Researcher: A tyrosine in one of the target's loops stands out, with several binder side chains gathered around it. The target is a Mycobacteroides dioxygenase, and the binder is an 85-residue helical minibinder.

Target sequence: MSNLWPPVAAAAPPGFPDLAGYTKVNLAEYAQQTIGQLFVFDTPDGLHCEITEPHYRPLQFACHGALPGVPEGVDHVLAATMPAEDFATTSKNPVVEFGAPYGATRELSGALLPPMHYITALNITCAVDGAGMTACRYRSDDGARQYGFVLSPSGSAIL

Starting binder: MKKTKEEILEEVREEARKELKEVAKAYKEEGIEPSEQIIEFVVQNSLDYHLRKVLLKNGVKRSAFKPEDFDSEEEVLEEFKKLLE

The two are predicted to dock like this:
């Protein structure tokens, strides 16, 4: 069953882009030497983003910086799956939240993800355009679980 | 009894320390020397993860915290650096 939404009279927030016309990057150019897996990229509009599966923790992906389309003082967006045991039996993974990081911001810079390109790692795809959009989405192999965020100057949203 | 901000942050730091001890052990076992930027990222990523987990467990929104509430990050970072030596 698909999750098709009827159009509304007011403009809806942007969704994850159609990747037709985008170019996939070579993932190896973004990998960092660490325990677990870590892929780091910079966006054309100056964000610092990562996709990571830390040692013995669930997948995470995040961006830091001057996030477009969010209230002032919001400079971090993070998406993660939290194990159900950590949230008791009523846990509602995944978690996507905007905010500030714990403590002072630590920048981890990577290679540029060029406009109209995307990176895919660990079932997570992040795409950037030439107009200040950065969108990241996890999608399970069967498509049943999807979550993430879209950042854009016209407004940012959780998927 | 609702926990105070300081009680929440102490729990977050203790959970991050537990993880970071295992992470440091893994770096040494694999013979990997992380860069300073990776070290700082690993610590902040651990603190952020455990903050989310502890906040969710206690029904507290992330917005209840201001940046200045997180003064103890440097202590955890320095402890992790020492574990890597």
């Amino acid at each position: 069953m698909s999750n098709l939404w009827p159009p509304v009279a007011a403009a809806a927030p942007p969704g994850f882009p159609d990747l037709a016309g985008y170019t996939k990057v070579n993932l190896a150019e973004y990998a960092q030497q660490t325990i677990g897996q870590l892929f780091v990229f910079d966006t054309p509009d100056g964000l610092h983003c990562e996709i990571t599966e830390p040692h013995y923790r669930p997948l995470q992906f995040a961006c830091h910086g001057a996030l477009p389309g969010v209230p002032e003082g919001v400079d971090h967006v993070l998406a993660a799956t939290m194990p159900a045991e950590d949230f008791a039996t009523t846990s509602k993974n995944p978690v996507v939240e905007f905010g500030a990081p714990y403590g002072a911001t630590r920048e981890l810079s990577g290679a540029l993800l060029p406009p109209m390109h995307y990176i895919t790692a660990l079932n997570i795809t992040c795409a950037v355009d030439g107009a200040g959009m950065t969108a990241c989405r996890y999608r399970s192999d069967d498509g049943a679980r999807q979550y993430g965020f879209v950042l854009s100057p016209s407004g940012s949203a959780i998927l | 009894m609702k926990k105070t901000k300081e009680e929440i942050l102490e729990e977050v730091r203790e959970e991050a320390r537990k993880e970071l001890k295992e992470v440091a052990k893994a770096y040494k076992e694999e013979g990997i020397e992380p860069s300073e930027q990776i070290i700082e990222f690993v610590v902040q990523n651990s603190l952020d993860y455990h903050l989310r987990k502890v906040l969710l467990k206690n029904g507290v929104k992330r917005s209840a915290f201001k940046p200045e509430d997180f003064d103890s990050e440097e202590e955890v970072l320095e402890e992790f650096k020492k574990l890597l030596e």

Modeller: That is the target's Tyr102. Every structure and binding outcome here is computed, not measured. Each step mutates the parent sequence, the best binder so far.

Researcher: What happens with Q44R and L47V, in the binder's second helix?

Modeller: Gln44 hydrogen-bonds to the target's backbone at Tyr102, Ala104 and Arg106, while Leu47 touches Tyr102. Predicted binding is about unchanged, so the parent stays. Arg44 only grazes Tyr102 and Val47 loses contact, suggesting the original contacts are dispensable.

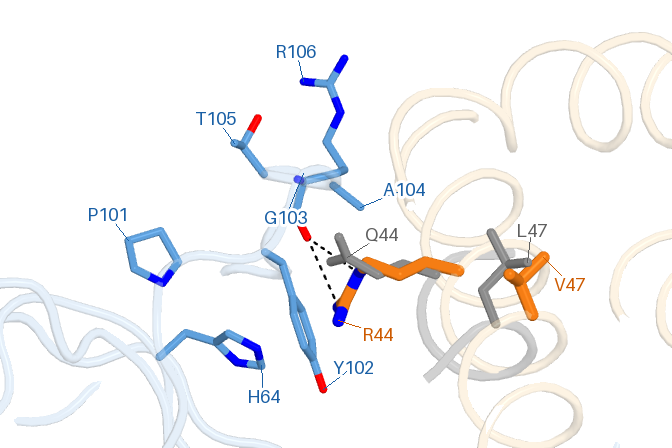
Q44R and L47V near the target's Tyr102, Ala104 and Arg106, with old side chains gray, new ones orange and target residues blue. Dashes in these pictures mark polar contacts in a single prediction; the description keeps to bonds found in a majority of the models.

Researcher: And V12I with F41H?

Modeller: Val12, in the first helix, meets the target's Tyr102; Phe41 lies against its Leu38, Glu50 and Leu108. The prediction holds level, and neither is kept. Both replacements retain those partners, and His41 adds a hydrogen bond to Glu50. Another flat ring apparently serves here.

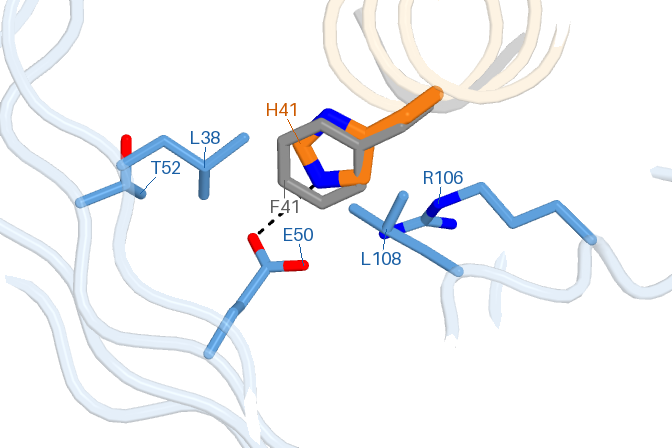
F41H beside the target's Leu38, Glu50 and Leu108.

Researcher: What about E19L and F70S?

Modeller: Glu19 forms a salt bridge with the target's Arg57, and Phe70, in a binder loop, covers its Tyr102 and Gly103. Predicted binding scarcely moves, so the parent stands. Leu19 rests against the target's Tyr56 and Arg57, while Ser70 bonds to Gly103's backbone, perhaps offsetting the losses.

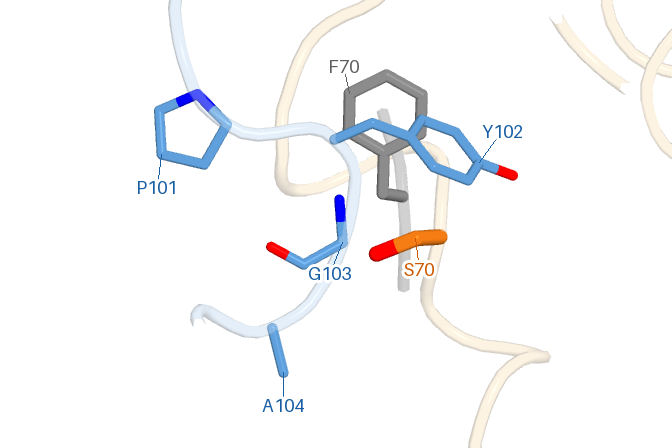
F70S near the target's Tyr102 and Gly103.

Researcher: How do I32E and D48L fare?

Modeller: Ile32, in a loop, touches the target's Gln33 and Thr34; Asp48 meets its Pro101 and bonds to Tyr102's backbone. The pair is predicted to weaken binding and is dropped. Glu32 bonds to Thr34's backbone, while Leu48 touches the target's His76 and Tyr102 but cannot offer a side-chain hydrogen bond. That bond also disappears harmlessly in the first step, so the cause is unclear.

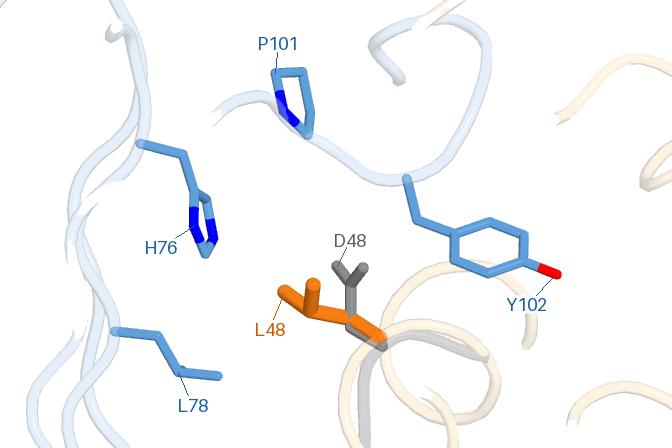
D48L among the target's His76, Pro101 and Tyr102.

Researcher: Next, N45S with L51Y?

Modeller: Asn45 hydrogen-bonds to the target's Arg57, and Leu51 leans on its Tyr102. Binding is predicted to stay similar, and the parent remains. Ser45 preserves the bond and Tyr51 the contact, so both likely do the same jobs.

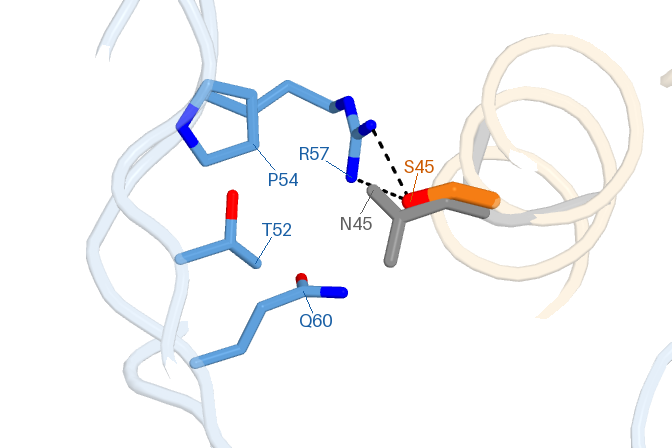
N45S near the target's Arg57 and Gln60.

Researcher: What do R62W and E74D do?

Modeller: Arg62, in a loop, bonds to the backbone of the target's Ala100; Glu74, in the third helix, pairs with its Arg106. No real change is predicted, and neither carries forward. Trp62 lies against Ala100 instead, and Asp74 keeps the salt bridge, so a shorter acid seems sufficient.

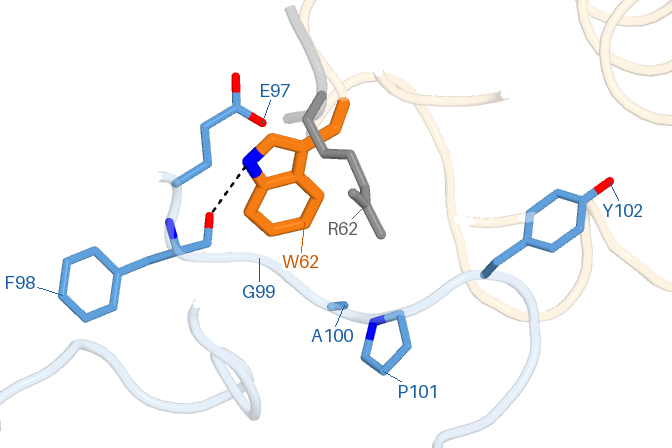
R62W beside the target's Ala100 and Pro101.

Researcher: And Q44D with L56F?

Modeller: Gln44 makes those backbone bonds, and Leu56 touches the target's Phe87. Predicted binding is comparable, leaving the parent in place. Asp44 only rests against the target's Arg106, and Phe56 has no lasting partner. Again, Gln44's bonds look optional.

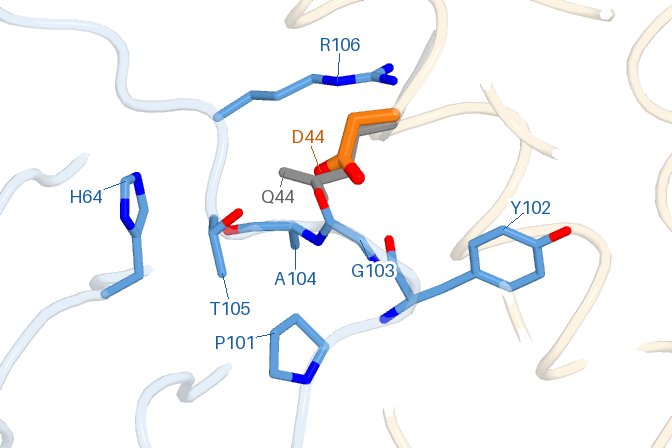
Q44D near the target's Tyr102, Ala104 and Arg106.

Researcher: What follows from Q37L and Y49K?

Modeller: Gln37 skims the target's Glu107 and Leu108. Tyr49 lies against its Arg57, Pro58 and Met82 and bonds to Asp86. These mutations are predicted to diminish binding sharply and are discarded. The binder sits differently, with Leu37 at the target's Leu78 and Val95, and Lys49 paired with its Glu107. Swapping a ring for a positive charge beside Arg57 may disfavor the original placement.

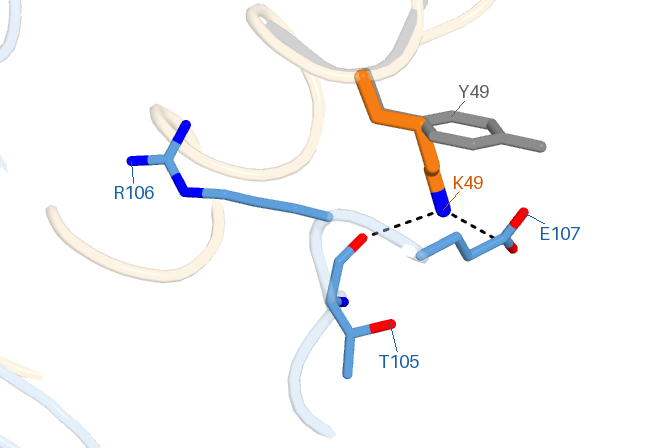
Y49K near the target's Thr105, Arg106 and Glu107, with the old binder laid onto the new pose.

Researcher: How about L51F and K53L?

Modeller: Leu51 contacts the target's Tyr102, while Lys53 touches its Met82 and pairs with Asp86. Together they are predicted to boost binding, and both enter the parent sequence. Phe51 stays on Tyr102; Leu53 gives up the salt bridge and nestles against the target's Met82 and Pro83. Better nonpolar packing is plausible, though neither mutation is isolated.

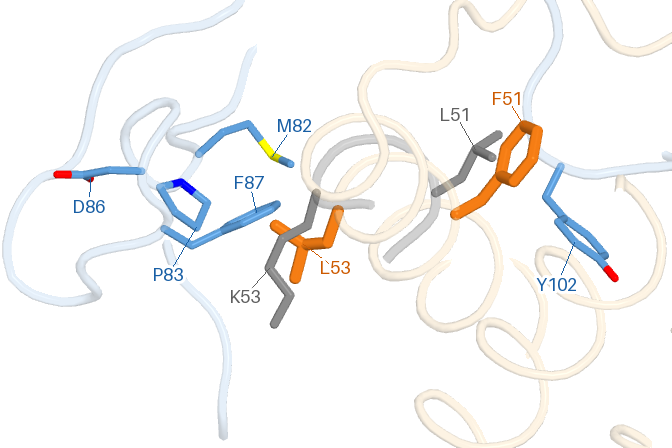
K53L and L51F with the target's Met82, Pro83, Asp86 and Tyr102.

Researcher: From there, Y49E with E74D?

Modeller: Tyr49 covers the target's Arg57, Pro58 and Met82, and Glu74 pairs with its Arg106. This step is predicted to weaken binding and is set aside. Asp74 keeps its bridge. Glu49 pairs with Arg57 and bonds to the target's Gln60, but leaves Pro58 and Met82. Since E74D appears in an earlier neutral step, the lost ring is the likelier cause.

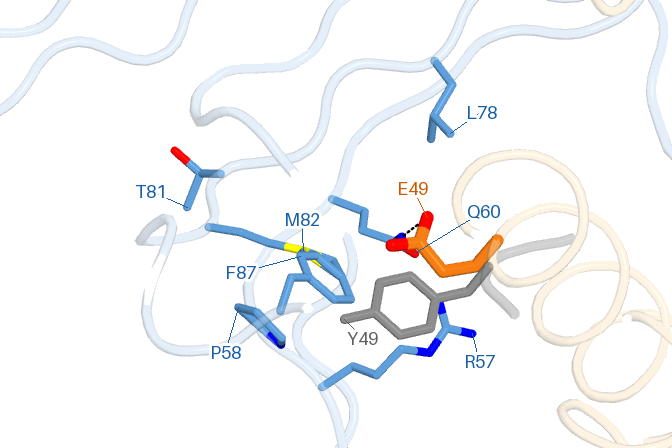
Y49E among the target's Arg57, Pro58, Gln60 and Met82.

Researcher: And Y27F with Q37E?

Modeller: Tyr27, in the first helix, touches the target's Thr34 and Ile35 and bonds to Thr34; Gln37 brushes the loop around its Leu108. The prediction is essentially flat, so neither stays. Glu37 settles against Leu108, and Phe27 retains both partners without the bond, suggesting the hydroxyl adds little.

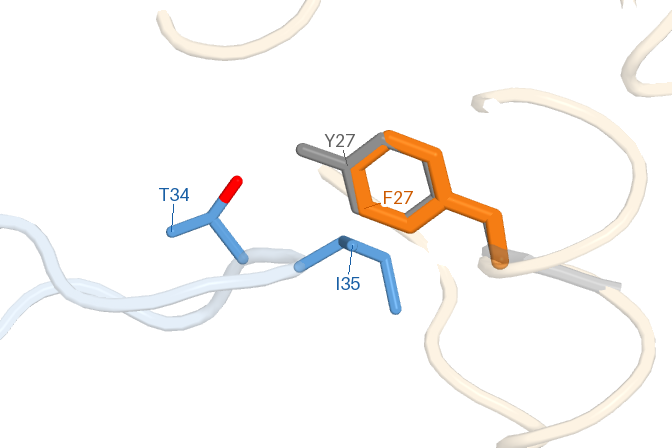
Y27F beside the target's Thr34 and Ile35.

Researcher: What about E19Q and L53N?

Modeller: Glu19 pairs with the target's Arg57, and Leu53 meets its Met82 and Pro83. They are predicted to diminish binding, and the parent is retained. Gln19 only grazes Arg57, while Asn53 shifts to the target's Phe87. The step containing E19L loses that salt bridge harmlessly, so leaving Met82 and Pro83 may matter more.

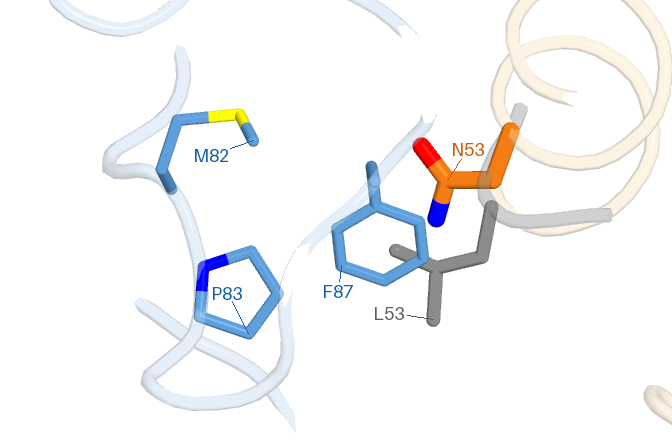
L53N near the target's Met82, Pro83 and Phe87.

Researcher: Then E40I and R52A?

Modeller: In this parent, Glu40 skims the target's Arg106, while Arg52 touches its Leu78 and pairs with Glu97. Predicted binding holds steady, and both are left behind. Ile40 leans on Arg106 and Ala52 hardly reaches the target. The lost bridge seems nonessential, or new contacts elsewhere compensate.

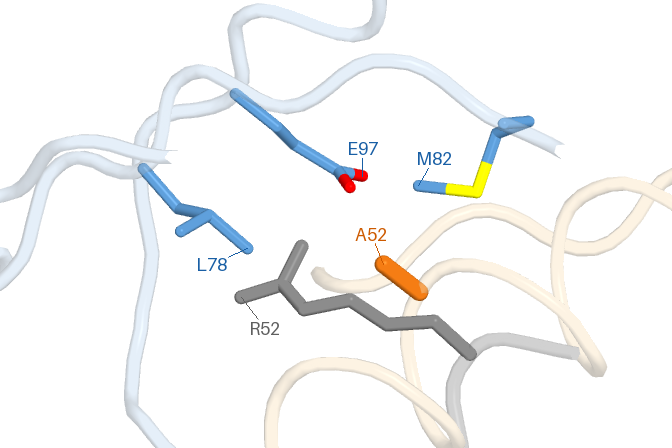
R52A near the target's Leu78, Met82 and Glu97.

Researcher: What comes of E30I with Q44Y?

Modeller: Glu30 touches the target's Ile35, and Gln44 now rests against its Arg106. The combination is predicted to weaken binding greatly and is rejected. The binder relocates, putting Ile30 by the target's Gly73 and Ala100, and Tyr44 by its Arg57. Position 44 tolerates arginine and aspartate, so a bulky ring might fit poorly, but E30I could equally be responsible.

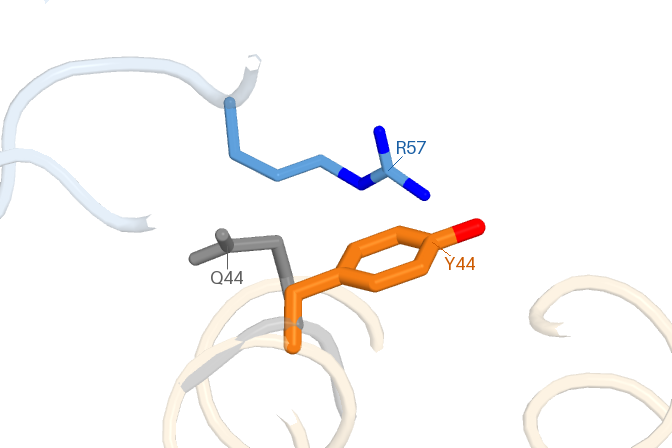
Q44Y beside the target's Arg57, with the old binder laid onto the new pose.

Researcher: And Y49D with L53I?

Modeller: Tyr49 and Leu53 together cover the target's Arg57, Pro58, Met82 and Pro83. These mutations are predicted to diminish binding, so the parent stands. Asp49 pairs with Arg57, and both newcomers touch the target's Phe87, abandoning Met82 and the prolines. Losing that nonpolar coverage probably outweighs the new bridge.

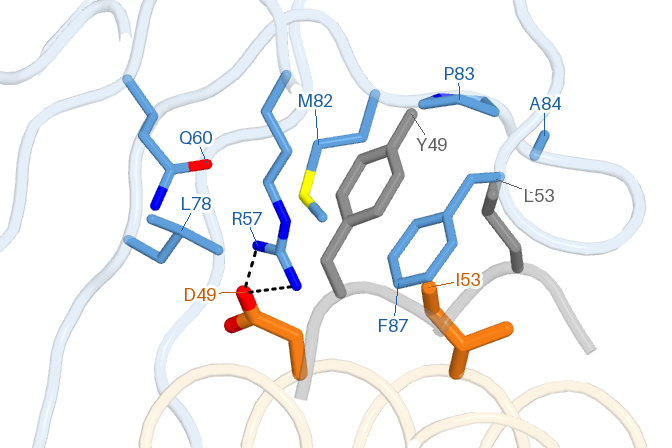
Y49D and L53I among the target's Arg57, Met82, Pro83 and Phe87.

Researcher: How do V42E and F70Y fare?

Modeller: Val42, in the second helix, has no consistent partner; Phe70 touches the target's Tyr102 and Gly103. The pair is predicted to strengthen binding and joins the parent sequence. Glu42 forms a salt bridge with the target's Arg57, and Tyr70 stays on Tyr102. Adding an acid without sacrificing the binder's Tyr49 may help, though either mutation could contribute.

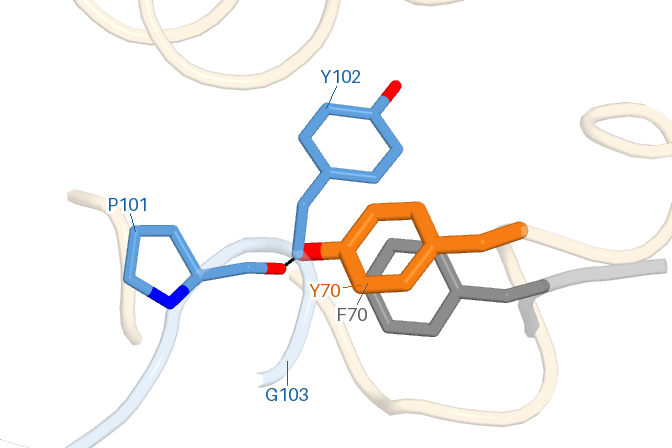
F70Y beside the target's Pro101, Tyr102 and Gly103.

Researcher: What about E22K and I38V?

Modeller: Glu22, in the first helix, touches the target's Tyr56, and Ile38 its Gln32 and Thr34. This step is predicted to boost binding, and both mutations are kept. Lys22 stays against Tyr56, while Val38 makes only glancing contact. Elsewhere, the binder's Gln37 bonds to the target's Gln32, Phe41 reaches its Pro54, and Ser46 its Arg57. The smaller valine may let the helix settle, but that is speculative.

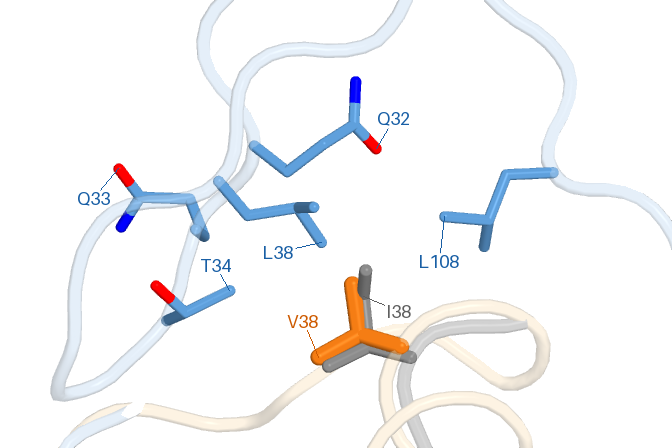
I38V near the target's Gln32, Thr34 and Leu38.

Researcher: And F41G with E42Q?

Modeller: Phe41 sits among the target's Leu38, Thr52, Pro54 and Leu108, and Glu42 pairs with its Arg57. Together they are predicted to weaken binding severely, and neither is adopted. Gly41 loses contact and Gln42 only skims Arg57. Packing and charge pairing vanish together, which likely explains it; glycine may also loosen the helix.

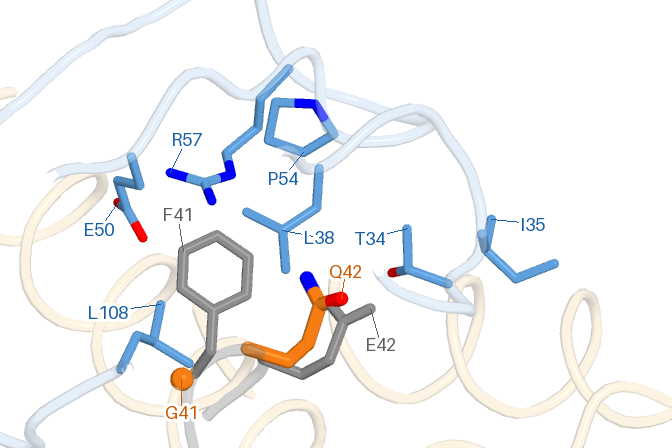
F41G and E42Q near the target's Leu38, Pro54, Arg57 and Leu108.

Researcher: Which design comes out best overall?

Modeller: The one carrying E22K, I38V, V42E, L51F, K53L and F70Y. It is predicted to bind far more strongly than the start, with a confidently modelled interface.

Final binder: MKKTKEEILEEVREEARKELKKVAKAYKEEGIEPSEQVIEFEVQNSLDYHFRLVLLKNGVKRSAFKPEDYDSEEEVLEEFKKLLE

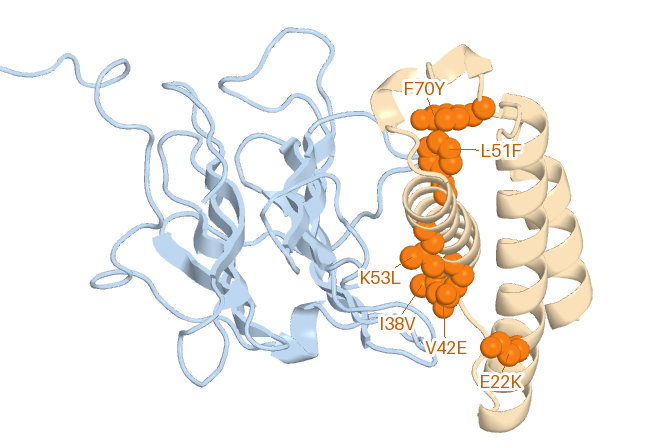
The final complex, with the target pale blue, the binder pale orange and side chains differing from the start as orange spheres.

Researcher: So what does this target want?

Modeller: The predictions favor a ring at binder position 41, against the target's Leu38 and Leu108, and tyrosine at 49, against its Arg57 and Pro58. They favor leucine at 53 for the target's Met82 and Pro83, and acids at 19 and 42 flanking Arg57, although 19 tolerates leucine. Around the target's Tyr102, the best design holds Asp48, with rings at 51 and 70.

They disfavor charges at 49, asparagine or isoleucine at 53, glycine at 41 and possibly tyrosine at 44. Because the mutations come in pairs, these preferences are inferences. The recurring pattern is that a salt bridge accompanies better predicted binding when it adds to nonpolar packing, and worse when it replaces it.